The binder covered a largely helical, mostly hydrophobic surface on a DUF35 domain-containing protein from Pyrobaculum, where a phenylalanine and nearby prolines and aliphatic side chains were bordered by polar residues.

Target sequence: MFILVARCTKCGSEFELSESCPNGHPPPYALRVKLRDCEVRDFERFALLPSFVQQLVLTSIEVGEAEGQLLPILLRLRDYGVVVCN

Starting minibinder, 79 residues: SDEIEKNFIKAWIKFLEDDDKAEELRNSFIDFMNYYFGPISPEELELDPKIFVMGVQGMSKKSRKKVKKILLKSLKELN

All structures here were computed, and the effects on binding are estimates from those models that have not been tested by experiment.

At the start, binder residues F8, I9, F32, I70 and L71 gathered around target F52. The binder's second helix lay against target P50, P72, I73 and R76, while its third helix and the following loop reached target Q69 and E67. Each candidate was made from the best design so far, its parent, and compared with it.

The first candidate combined W to F at position 12, K to A at position 21 and Y to W at position 36. W12 had rested against target L56 and Q69, and Y36 against target P50, while the loop residue K21 had no lasting contact. Together the substitutions were predicted to stabilize the complex greatly, and this design became the parent. W36 stayed on P50, but neither F12 nor A21 engaged the target consistently. Binder I51, M59 and S63 gained contacts with target P72, Q69 and E67, respectively, as the fourth helix lost those with target L56 and T59. The smaller ring at position 12 may have let the binder settle differently, though no substitution was tested alone.

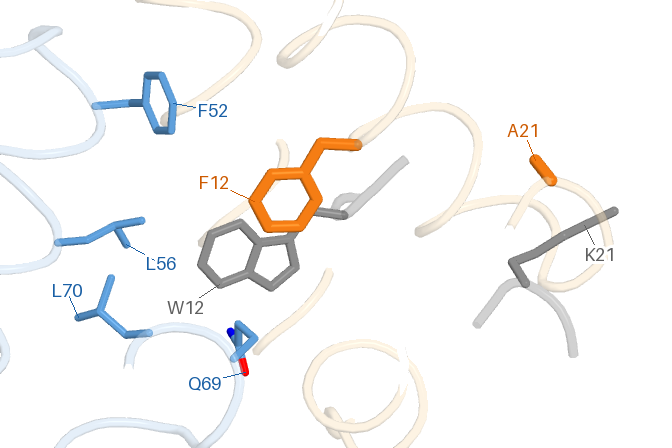
W to F at position 12 and K to A at position 21, with old side chains gray, new ones orange, and target F52, L56, Q69 and L70 blue. The close-ups each come from a single predicted structure, whose polar contacts are dashed; a bond that most other predictions lack is treated as absent in the text.

Next came F to W at position 8, G to E at position 38 and E to Y at position 44. F8 had touched target F52, and both G38 and E44 had held target R76, through a backbone hydrogen bond and a salt bridge respectively. The prediction was a strongly destabilized complex. No reliable binding arrangement emerged, so the lost charge pair, a less flexible loop and crowding near target F52 all remained possible causes.

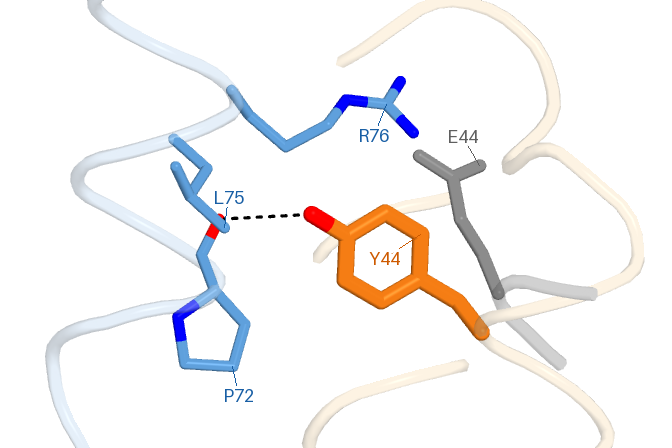
E to Y at position 44, with target P72, L75 and R76.

In the third helix, F to Y at position 52 was paired with G to S at position 55. The binder's own F52 had lain on target Q69, and G55 had grazed target G68 and Q69. This pair was predicted to destabilize the complex. The binder shifted, bringing Y52 against target L17, with a hydrogen bond to its backbone, and S55 just within reach of target T9. The new contacts apparently did not repay those the helix lost with target P72 and Q69.

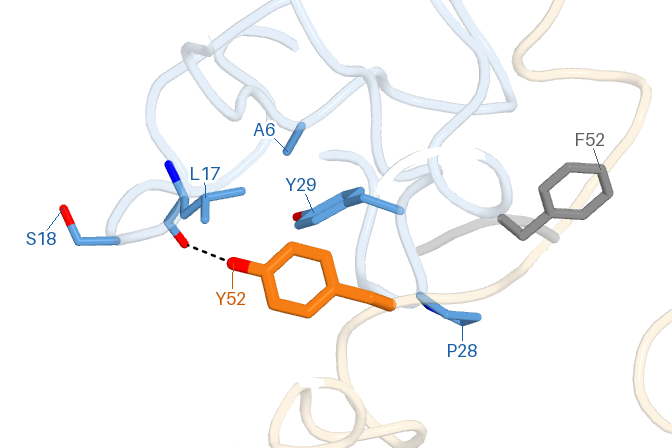
F to Y at position 52, with the old binder overlaid on the new pose beside target L17, S18 and Y29.

M to I at position 59 changed a loop residue that had stretched across target E67 and Q69. A large destabilization was predicted, and the binder could not be placed with confidence. Methionine is long and flexible, and the shorter, branched isoleucine probably could not follow the same path over these polar side chains.

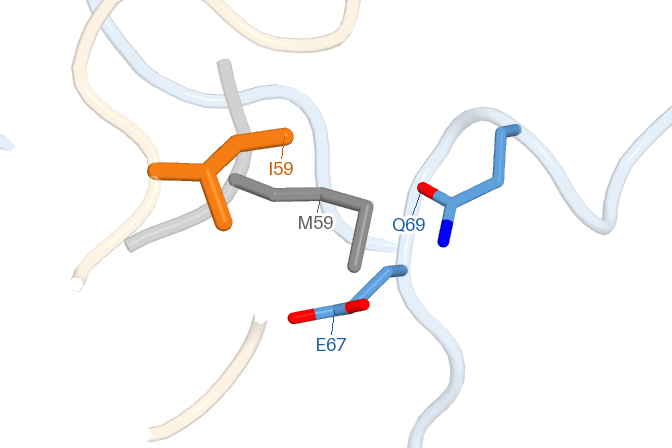
M to I at position 59, overlaid on the parent's pose, with target E67 and Q69.

L to T at position 71 altered one of the fourth-helix residues pressed against target F52. This was predicted to destabilize the complex severely. T71 only brushed the ring, and binder M59 lost its contact with target Q69. A small polar side chain likely left the phenylalanine poorly enclosed.

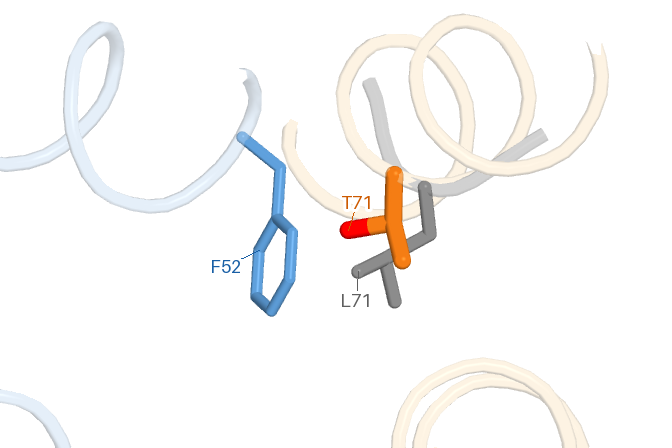
L to T at position 71, beside target F52.

Another candidate carried G to Q at position 38, E to Y at position 44 and E to Y at position 77. G38 and E44 had both engaged target R76, whereas E77 had only skimmed target S51. The modelled complex was greatly destabilized and had no dependable geometry. As in the second candidate, both the glycine and the salt bridge were gone, which cast suspicion on the R76 region without separating the two.

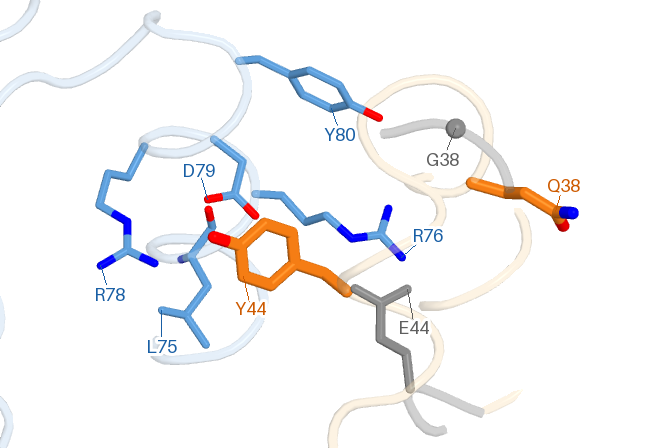
E to Y at position 44 and G to Q at position 38, overlaid on the parent's pose, with target L75, R76 and Y80.

F to Y at position 32 added a hydroxyl to a ring that had nestled among target P50, F52 and V53. That alone was predicted to destabilize the complex sharply. There was no trustworthy arrangement to inspect, but a hydroxyl in such nonpolar surroundings would probably have had to shed its water without finding a hydrogen-bond partner.

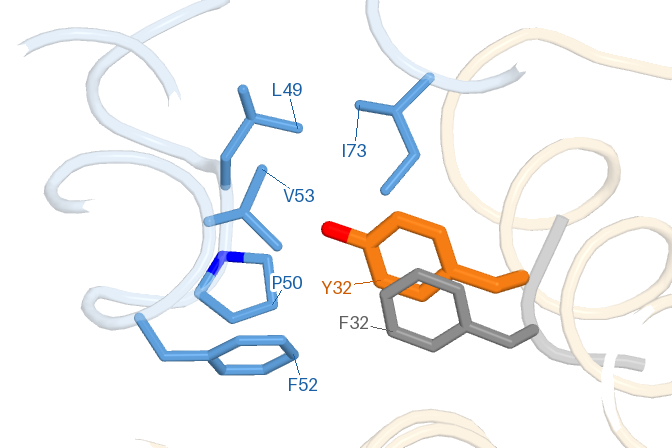
F to Y at position 32, with target P50, F52, V53 and I73.

F to K at position 32 was then combined with F to N at position 52 and L to V at position 71. Binder F32 and L71 had flanked target F52, and binder F52 had covered target Q69. The models predicted a much less stable complex and left the binder's position unresolved. Burying a lysine was a plausible cost, although the other two substitutions also removed nonpolar surface.

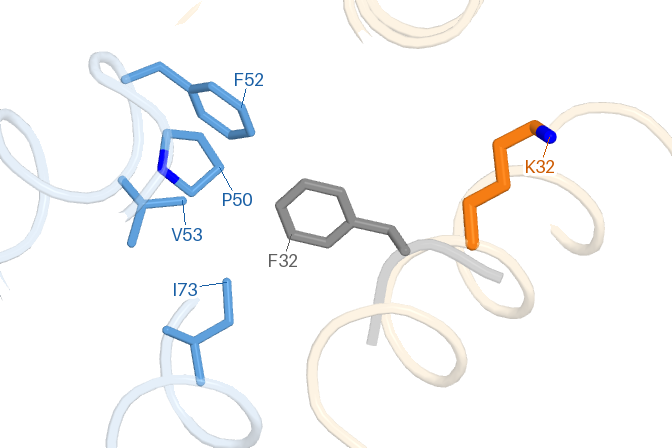
F to K at position 32, overlaid on the parent's pose, with target P50, F52, V53 and I73.

The following candidate brought I to E at position 9, I to Q at position 51 and K to R at position 66. I9 had contacted target F52 and I51 had met target L71 and P72, while K66 had no stable partner on the target. Marked destabilization was predicted, with no convincing placement of the binder. Turning two hydrophobic contacts polar seemed a likelier cause than exchanging one basic residue for another.

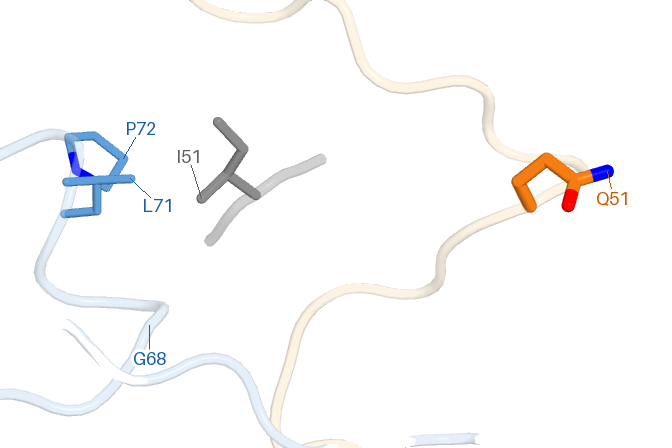
I to Q at position 51, overlaid on the parent's pose, with target G68, L71 and P72.

I to S at position 70 shortened a side chain that had leaned on target F52 and Q55. It was predicted to destabilize the complex substantially, and the mode of binding became uncertain. Serine presumably offered too little nonpolar surface to cover that side of the ring.

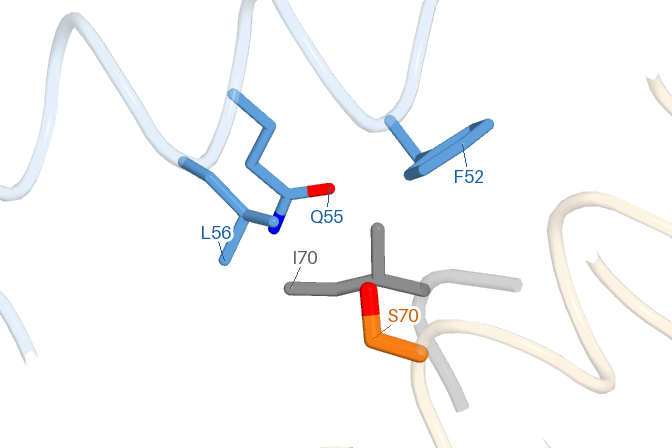
I to S at position 70, with target F52, Q55 and L56.

I to W at position 70 came next, along with E to W at position 44, changing both that contact with target F52 and Q55 and the salt bridge to target R76. Predicted stability fell steeply, and no credible complex was obtained. Tryptophan may have been too bulky at position 70, but losing the salt bridge could equally have been responsible.

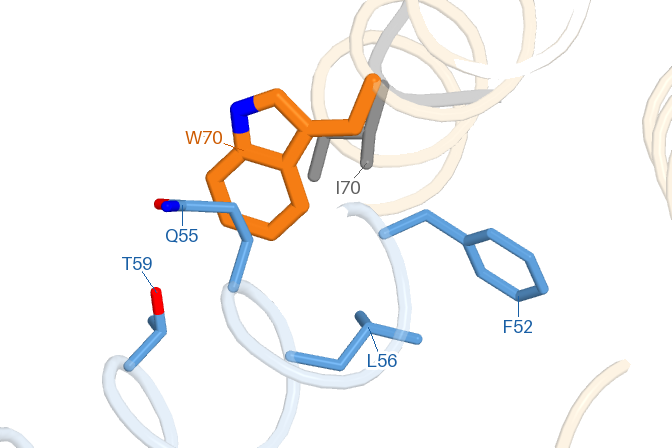
I to W at position 70, with target F52, Q55, L56 and T59.

Three substitutions then fell in the third helix: E to D at position 44, G to H at position 55 and V to T at position 56. E44 had paired with target R76, G55 had lightly touched target G68 and Q69, and V56 had sat against Q69. The set was predicted to destabilize the complex greatly. D44 nevertheless kept the salt bridge and H55 made contact with target L31, G68 and Q69, while T56 nearly lost Q69. The polar threonine or the histidine's bulk may have been costly, but the contacts did not clearly explain so large an effect.

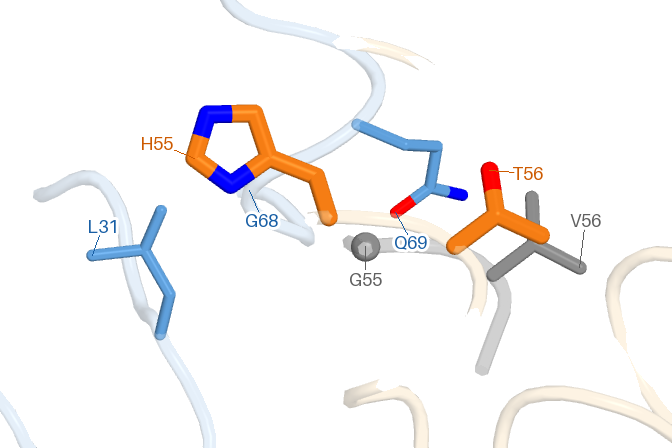
G to H at position 55 and V to T at position 56, with target L31, G68 and Q69.

I to M at position 9 replaced a first-helix neighbor of target F52. The complex was predicted to be destabilized, though less drastically than in most earlier candidates. M9 still lay against the ring, so no lost contact accounted for the result. Perhaps the stiffer isoleucine fitted more snugly.

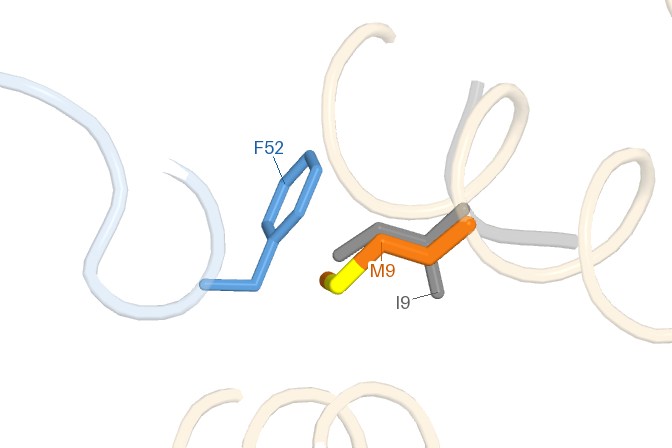
I to M at position 9, beside target F52.

F to W at position 12 and W to Y at position 36 restored two starting residues while keeping A21. In the parent, F12 had no persistent target contact and W36 rested on target P50. The reversal was predicted to destabilize the complex strongly. Y36 kept P50 and W12 reached target F52, L56 and Q69, but the binder moved, and its third helix lost contacts with target P72 and Q69. The first candidate's advantage therefore seemed to depend on position 12, position 36 or both, since A21 alone did not preserve it.

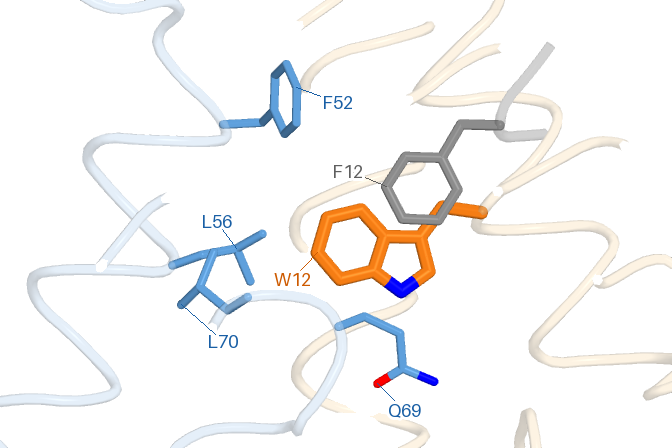
F to W at position 12, with target F52, L56, Q69 and L70.

W to V at position 36 put a small branched side chain where the indole had met target P50. This was predicted to stabilize the complex, and the candidate became the new parent. V36 still touched P50, and the other contacts were unchanged, leaving the gain unexplained. A large aromatic ring was apparently unnecessary for covering the proline.

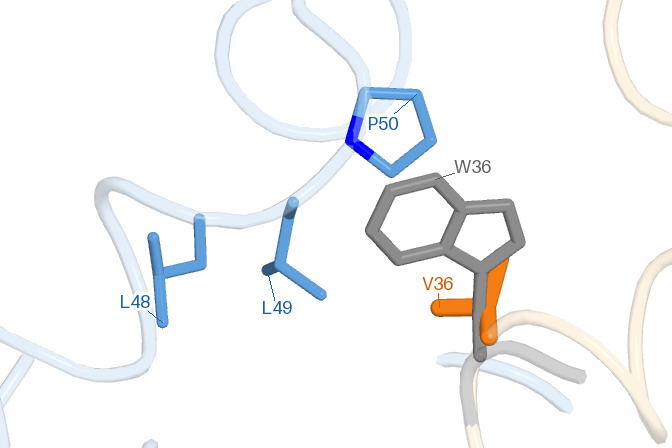
W to V at position 36, with target L48, L49 and P50.

From that parent, V to W at position 36 was combined with P to R at position 49. V36 had touched target P50, and binder P49 had made no regular contact with the target. Stabilization of the complex was predicted, and both substitutions were kept. W36 now spanned target L49 and P50. R49 found no steady partner on the target, but its neighbor D48 formed a salt bridge with target R76. Meanwhile binder F29 lost target P72, F32 lost target V53, and F37 lost its backbone hydrogen bond to R76. Because this design differed from the first candidate only at position 49, its advantage over that design belonged to P to R, which may have acted by adjusting the third helix around D48.

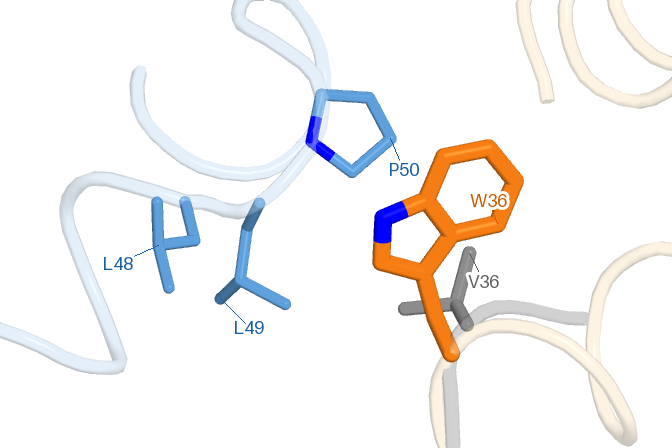
V to W at position 36, with target L48, L49 and P50.

That candidate was the best of the run, with a confidently modelled interface and a complex predicted to be far more stable than the starting one. It carried W to F at position 12, K to A at position 21, Y to W at position 36 and P to R at position 49.

Final sequence: SDEIEKNFIKAFIKFLEDDDAAEELRNSFIDFMNYWFGPISPEELELDRKIFVMGVQGMSKKSRKKVKKILLKSLKELN

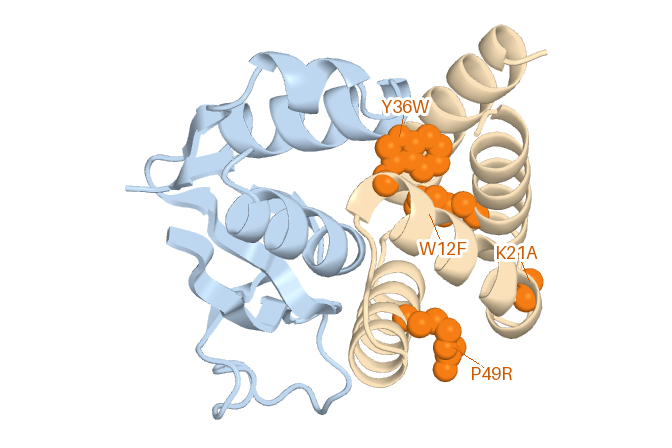
The whole final complex, with the target pale blue, the binder pale orange and side chains that differ from the start as orange spheres.

The predictions favored a close hydrophobic enclosure of target F52, built from binder F8, I9, F32, I70 and L71. Single polar substitutions at positions 32, 70 and 71 were strongly disfavored, and even methionine did less well than isoleucine at position 9. Over target P50, position 36 accepted valine or tryptophan, with valine ahead in the only direct comparison. Binder M33, F37 and I51 supplied nonpolar cover around target P72 and I73, while binder F52, V56 and a flexible M59 lay over target Q69.

At the edges, the favored designs offered an acidic side chain to target R76 and a serine hydrogen bond to target E67, and they kept glycines at positions 38 and 55, although neither glycine was tested alone. The best also had phenylalanine at position 12 and arginine in place of proline at position 49, both without steady target contact. The models argued against putting polar groups into the hydrophobic patch, and against buying new contacts at the price of pulling the third helix away from target Q69 and P72.